Engineer: The binder covers a surface of strands, loops and helix, where aromatic side chains lie among charged ones. The target is fatty-acid oxidation protein subunit alpha from Cyanobacteriota, possibly a single domain of it.

The target sequence is: MEELNYSEIVRKIVKENYQYHTQDSQYETQLILDSERNHYLLISLRWQKEKQDYGCSIHVDIKDGKIWIQQDFTEQGIAQQLLNLGVPKSDIVLAFRSPFVRQFSDFSVN

The starting 85-residue minibinder is: MKKKLKKLFKKLYKVLGKGIASEKQRKKARKLYKKIYKAIGRKDDDAKAMAENLVKPSPFPKAQAKILTRIAKAIQKGILAKLAQ

Folding the sequences together gives this model.
Amino acid sequence: MEELNYSEIVRKIVKENYQYHTQDSQYETQLILDSERNHYLLISLRWQKEKQDYGCSIHVDIKDGKIWIQQDFTEQGIAQQLLNLGVPKSDIVLAFRSPFVRQFSDFSVN
Amino acid sequence: MKKKLKKLFKKLYKVLGKGIASEKQRKKARKLYKKIYKAIGRKDDDAKAMAENLVKPSPFPKAQAKILTRIAKAIQKGILAKLAQ
């Protein structure tokens, strides 16, 4: 019997996006995988002359038995990547949208 | 109500398709998001806050515009479905 391990699924997705980003030598990319508190982030940094580009491209939390997408600047979309790995729509929260707007999607409101 | 919303979303997709890397482009997107949120019942201050939060500056403006477009299409579908009830 196979059970979905959301921590392993999220780690896999973030690691894959990390590998993609490290092929772009313009950025320093930091992989943050806190399985103890279930915070998973991808942070990208660079200097362009006198300007620092700093941004979070991925921020996913696992809480209350669901996967909360707090930030998603991936081209495919984290939600679609989760669906491809078998996570049901009812366990995905588009947390980067207000709770009011979430009701107009097929994903969970909370 | 449906015609107004469809027109607003059509304009939004055009603006997002051109990009949101500049403040001028982001302002256009925020104005349209605010109008959409007001049209579906949000108060002016809430609609403004929602639009500002959604279209803030990012070092990933290309990916941001792509995600916003994908989600906006899903949200439009959901809104139109509720209006048909």
């Amino acid at each position: 019997m196979e059970e979905l391990n959301y921590s392993e699924i999220v780690r896999k997705i973030v690691k894959e996006n990390y590998q993609y980003h490290t092929q772009d030598s313009q950025y320093e990319t930091q992989l943050i995988l806190d399985s103890e508190r279930n915070h998973y982030l991808l942070i990208s940094l660079r200097w362009q002359k006198e300007k620092q580009d700093y941004g979070c491209s991925i921020h996913v939390d696992i809480k209350d038995g669901k996967i909360w997408i707090q930030q998603d600047f991936t081209e495919q979309g984290i939600a679609q990547q989760l669906l491809n790995l078998g996570v049901p729509k009812s366990d995905i929260v588009l947390a980067f949208r207000s709770p009011f707007v979430r009701q107009f999607s097929d994903f969970s409101v909370n | 109500m449906k015609k107004k919303l469809k027109k607003l979303f059509k304009k939004l997709y055009k603006v997002l398709g051109k990009g949101i890397a500049s403040e001028k482009q982001r302002k256009k997107a925020r104005k349209l998001y605010k109008k959409i949120y007001k049209a579906i019942g949000r108060k002016d201050d809430d609609a403004k806050a929602m639009a500002e939060n959604l279209v803030k500056p990012s070092p990933f403006p290309k990916a941001q515009a792509k995600i916003l477009t994908r989600i906006a299409k899903a949200i439009q579908k959901g809104i139109l479905a509720k209006l048909a009830q």

What evidence do we have?

Analyst: Every structure and binding outcome here is a prediction, with no affinity measurement behind it.

Engineer: The binder's Gln64, in helix 4, rests against target Phe73. Is Gln64Ile worth pursuing for binding?

Analyst: No, it is predicted to bind far worse than the start, which remains the running best. This candidate cannot be placed on the target with confidence, so there are no reliable contacts to explain the loss.

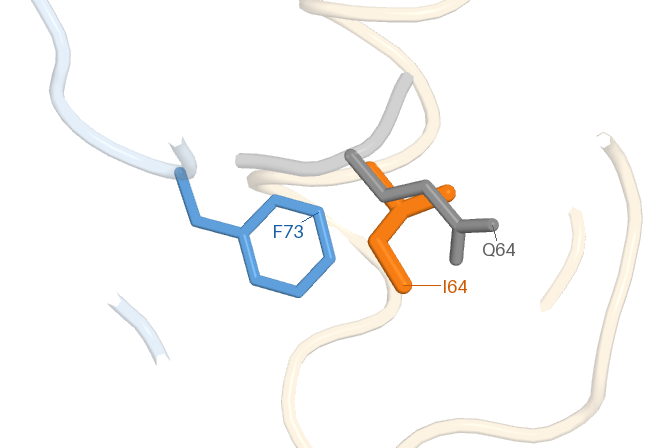
Gln64Ile beside target Phe73, with the old side chain gray, the new one orange and target residues blue. Throughout, dashed lines are the polar contacts of just the one model drawn; only those that persist from model to model count as bonds in the text.

Engineer: Ile71, in the same binder helix, touches target Phe96 and Arg97. Does Ile71Asp compromise binding relative to the running best?

Analyst: No, it's a predicted improvement, and it is carried forward. Asp71 forms a salt bridge with Arg97, suggesting that this positive charge prefers an acidic partner to a hydrocarbon. Other shifts may contribute: binder Pro59, Phe60 and Ile67 gain contacts with target Asp53, Tyr27 and Phe73, respectively. Meanwhile, target Arg97 loses its hydrogen bond to binder Tyr37 and its contact with binder Leu54, and binder Ser58 leaves Phe73.

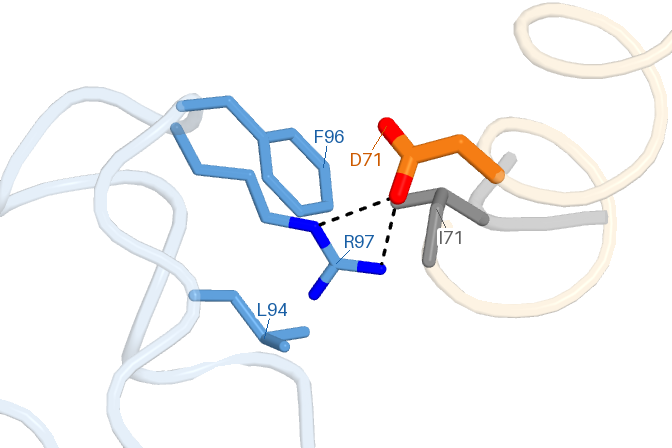
Ile71Asp with target Leu94, Phe96 and Arg97.

Engineer: Binder Arg70, in helix 4, now makes a salt bridge with target Asp72 and hydrogen bonds to the backbone of Thr74 and Glu75. Would you expect Arg70Lys to loosen the hold?

Analyst: No, the modelled hold is about the same, and Arg70 stays. Lysine bonds to the backbone of target Gln76 instead, while binder Met50 meets target Ser98. The new contacts may offset those lost.

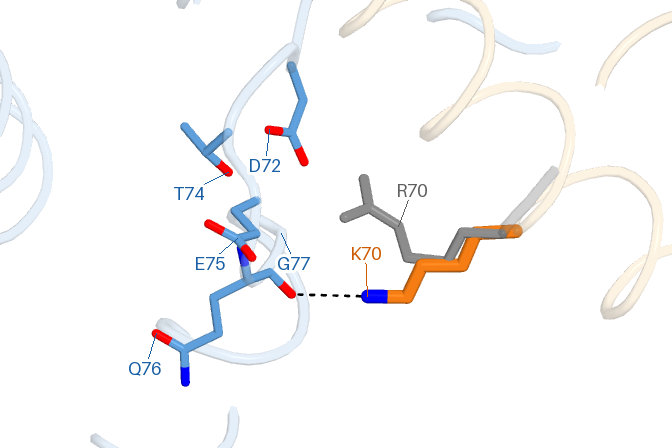
Arg70Lys with target Asp72, Thr74, Glu75, Gln76 and Gly77.

Engineer: In binder helix 2, Ile40 lies against target Phe100 and Phe104. Is Ile40Val worth pursuing?

Analyst: Not for binding; the prediction is essentially unchanged, so Ile40 remains. The shorter valine keeps only Phe100, and binder Lys82 picks up contact with target Gln103. Reaching Phe104 from position 40 seems dispensable.

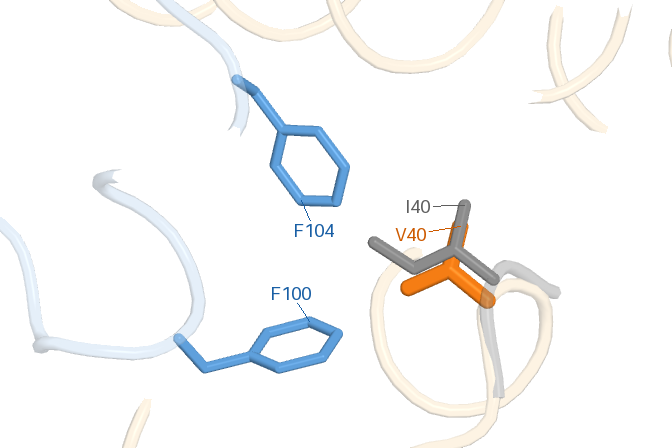
Ile40Val beside target Phe100 and Phe104.

Engineer: Ile79, in binder helix 4, also touches target Phe104. Does Ile79Trp compromise binding?

Analyst: Yes, predicted binding suffers, and the substitution is dropped. Tryptophan still meets Phe104, as binder Ile75 now does, but binder Arg70 loses its hydrogen bond to the target's Thr74 backbone. The bulky ring may shift how the helix sits.

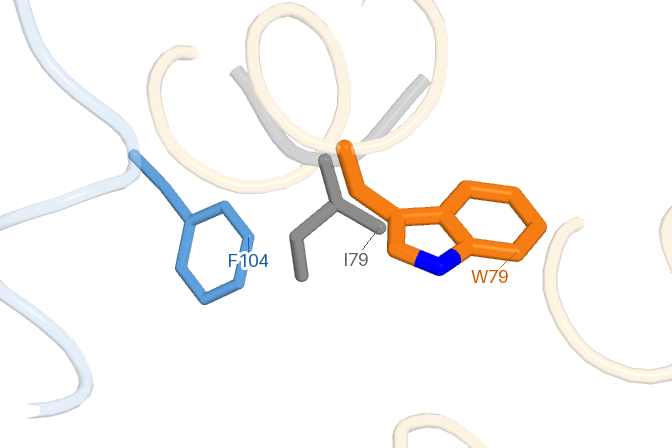
Ile79Trp beside target Phe104.

Engineer: Arg42, in a binder loop, leans on target Phe100. Would you expect Arg42Val to loosen the hold?

Analyst: Yes, the computed hold loosens, so Arg42 is kept. Valine touches Phe100 too, so the contacts don't explain the difference. Arginine's charge or long, flexible chain may matter in this loop.

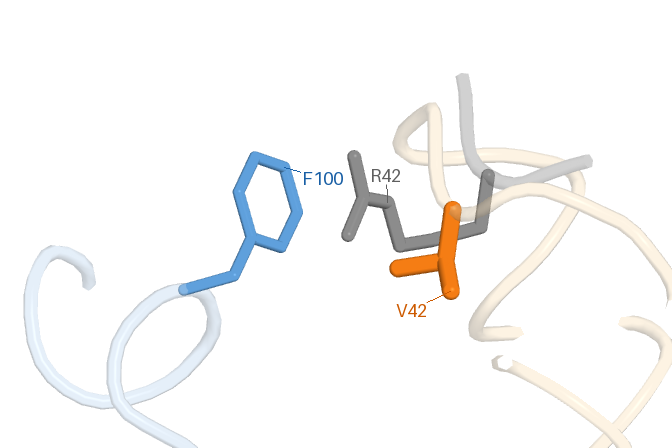
Arg42Val next to target Phe100.

Engineer: Another binder loop residue, Phe60, nestles among target Tyr27, Ser44, Gly55 and Phe73. Is the Phe60Leu candidate worth pursuing?

Analyst: No, it is predicted to bind worse, and Phe60 stays. Leucine only grazes Tyr27 and Phe73. Both side chains are hydrophobic, but it probably takes the broad, flat ring to fill this space.

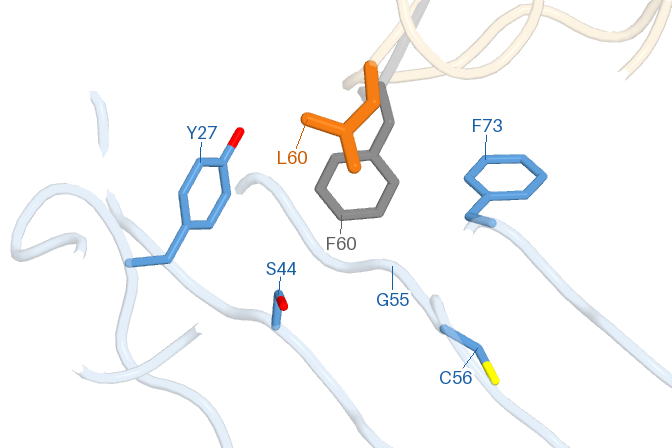
Phe60Leu among target Tyr27, Ser44, Gly55, Cys56 and Phe73.

Engineer: Ile75, in binder helix 4, contacts target Arg97 and Val101. Does Ile75Gln compromise binding relative to the running best?

Analyst: Yes, it compromises modelled binding and is set aside. Glutamine keeps Val101 but loses Arg97. A polar amide is likely a poor match for valine and the hydrocarbon stretch of arginine.

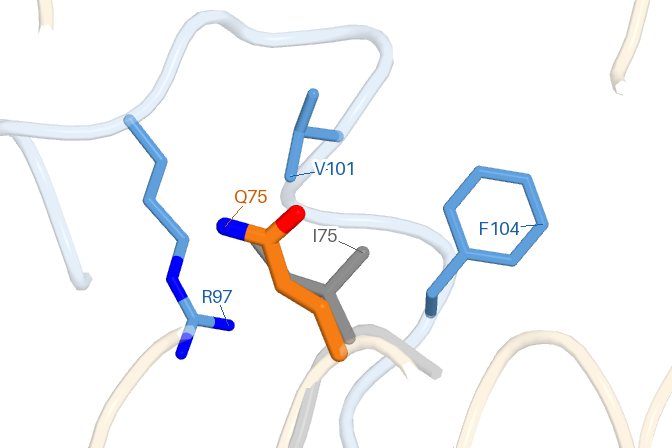
Ile75Gln with target Arg97, Val101 and Phe104.

Engineer: On that same helix, binder Ile67 currently touches just target Phe73. Would you expect Ile67Phe to loosen the hold?

Analyst: No, the predicted hold tightens greatly, and Ile71Asp + Ile67Phe becomes the running best. Phe67 spans target Asp72, Phe73 and Phe96. Binder Ala63 also gains contact with Phe73, binder Asp71 with Phe96, and binder Arg70 adds a hydrogen bond to the Asp72 backbone. The ring plausibly fills a gap between the target's aromatic side chains and seats the helix more snugly.

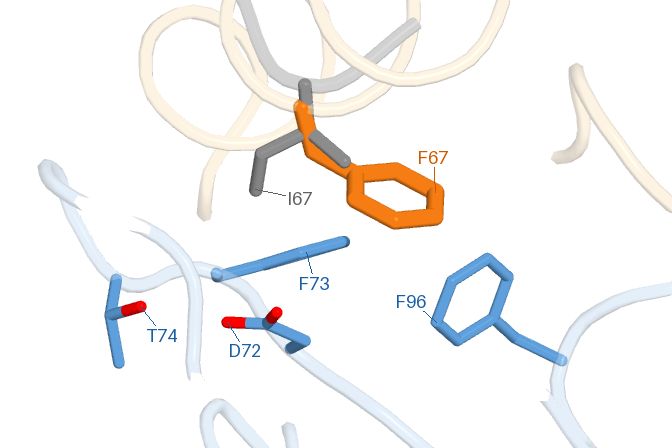
Ile67Phe among target Asp72, Phe73, Thr74 and Phe96.

Engineer: Its helix neighbour, binder Lys66, forms a salt bridge with target Glu75. Is Lys66Arg worth pursuing?

Analyst: Not for binding, which is computed to be about level, so Lys66 stays. Arginine keeps the bridge, lies against Glu75 and hydrogen bonds to the backbone of target Phe73. The shared positive charge may be what counts, with the extra contacts adding little.

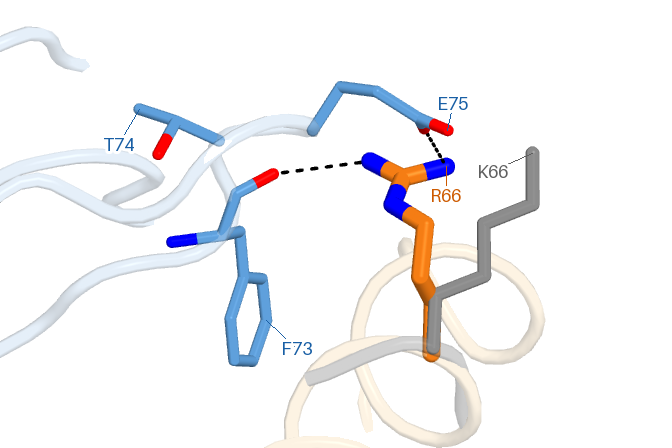
Lys66Arg with target Phe73, Thr74 and Glu75.

Engineer: The binder's loop residue Arg42 still rests on target Phe100. Does Arg42Phe compromise binding?

Analyst: Yes, expected binding is weaker, and the running best stands. The ring reaches target Phe100 and Val101, but binder Ile40 loses its contact with Phe100. Crowding may contribute, though the loss of arginine is what this candidate shares with the valine one.

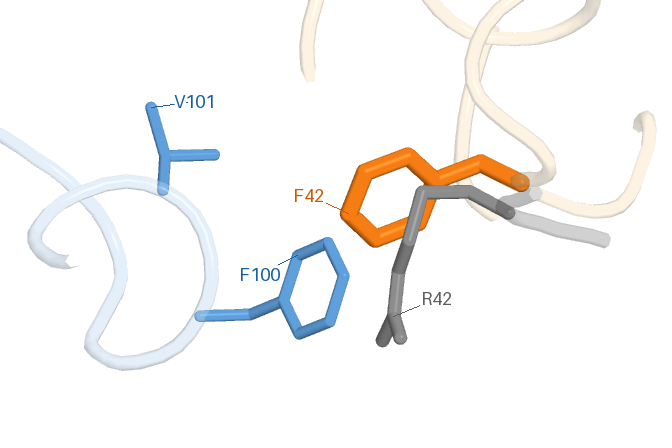
Arg42Phe beside target Phe100 and Val101.

Engineer: Would you expect Arg42Tyr, at that same contact with target Phe100, to loosen the hold?

Analyst: Yes, it loosens in the prediction, and Arg42 again stays. Tyrosine retains Phe100 and adds a hydrogen bond to target Ser98, so the contacts don't account for the drop. Valine, phenylalanine and tyrosine all give up charge and flexibility, either of which could be the cause.

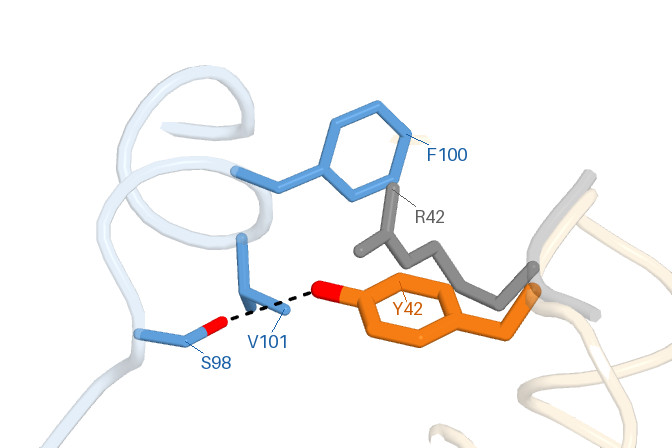
Arg42Tyr with target Ser98, Phe100 and Val101.

Engineer: Back in binder helix 4, Ile79 sits against target Phe104. Is Ile79Lys worth pursuing?

Analyst: No, it is modelled to bind worse, so Ile79 is retained. Lysine still touches Phe104, but brings a charge to a greasy contact. Taken with the tryptophan result, this suggests a preference for a hydrophobic side chain of moderate size.

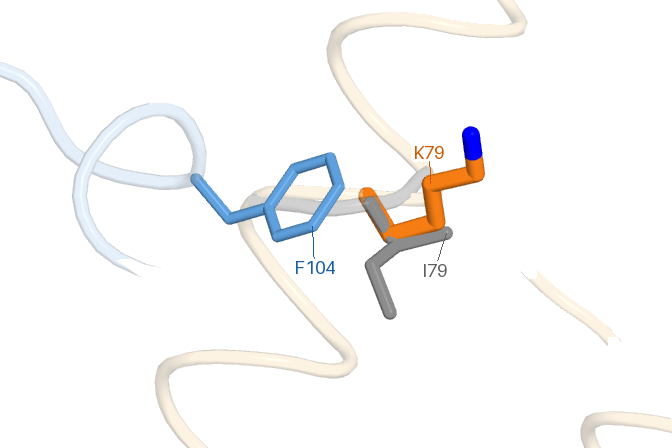
Ile79Lys next to target Phe104.

Engineer: Tyr37, in binder helix 2, touches target Val101. Does Tyr37Phe compromise binding?

Analyst: No, its predicted binding roughly matches the running best, which keeps Tyr37. Phenylalanine meets Val101 as well. The hydroxyl's hydrogen bond to target Arg97 is already absent in this background, which may be why removing it matters little.

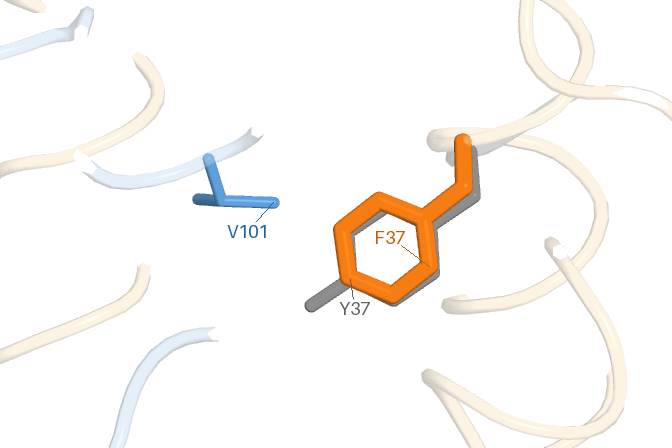
Tyr37Phe beside target Val101.

Engineer: With Phe67 present in helix 4, binder Arg70 hydrogen bonds to the backbone of target Asp72, Thr74 and Glu75, pairs with Asp72's charge and touches Gln76. Would you expect Arg70Lys to loosen the hold in this setting?

Analyst: No, the expected hold is again about unchanged, and Arg70 remains. Lysine keeps the backbone bonds to Thr74 and Glu75, and binder Met50 gains contact with target Ser98. Both comparisons suggest that either long, positive hydrogen bond donor can serve this target loop.

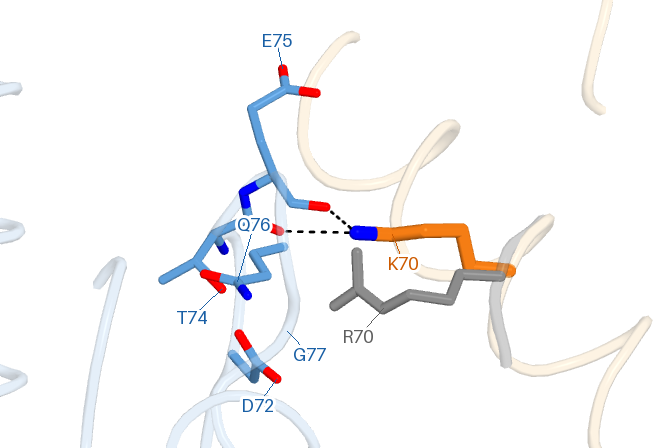
Arg70Lys alongside target Asp72, Thr74, Glu75, Gln76 and Gly77.

Engineer: Binder Ile75, in helix 4, still lies against target Arg97 and Val101. Is Ile75Leu worth pursuing?

Analyst: Yes, it is predicted to bind better, and it joins the running best. Leucine keeps those partners and also reaches target Phe104. Elsewhere, binder Met50 meets target Ser98 and binder Arg70 meets target Gly77. Leucine is nonpolar, unlike glutamine, and branches farther from the backbone than isoleucine, which probably fits this patch better.

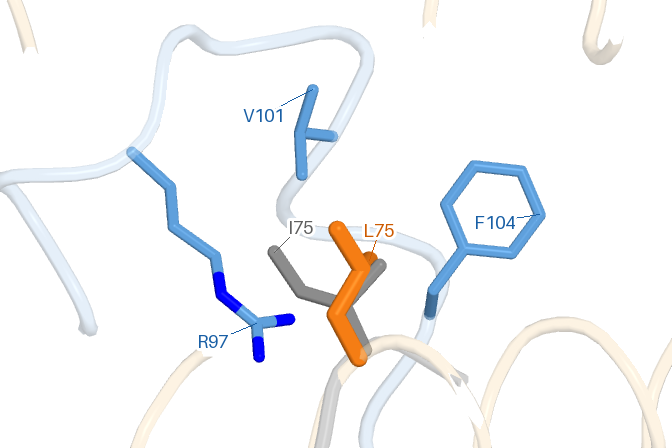
Ile75Leu with target Arg97, Val101 and Phe104.

Engineer: Which candidate is best overall?

Analyst: Ile67Phe + Ile71Asp + Ile75Leu, which has a confidently modelled interface and is predicted to bind far better than the start.

Its sequence is: MKKKLKKLFKKLYKVLGKGIASEKQRKKARKLYKKIYKAIGRKDDDAKAMAENLVKPSPFPKAQAKFLTRDAKALQKGILAKLAQ

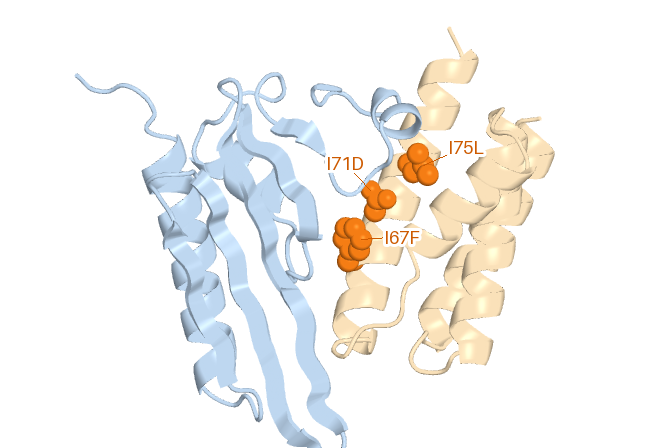
The whole final complex, with the target pale blue, the binder pale orange and the side chains of Ile67Phe + Ile71Asp + Ile75Leu as orange spheres.

Engineer: What does this target want from a binder?

Analyst: The predictions favor an interface carried by binder helix 4 and the loop before it. Around target Phe73, they favor aromatic rings at binder positions 60 and 67. Along the target's Val101 and Phe104 patch, they favor medium-sized hydrophobic side chains, leucine at binder position 75 and isoleucine at 79. Charges are best matched, with binder Asp71 facing target Arg97, while lysine and arginine serve about equally at binder positions 66 and 70, near target Glu75.

They also favor keeping binder Arg42 and Gln64, although the contacts don't say why, and they tolerate small trims at 37 and 40. The changes to avoid in the binder are isoleucine at 64, leucine at 60, a polar amide at 75, great bulk or positive charge at 79, and valine or aromatic rings at 42, even where they add contacts.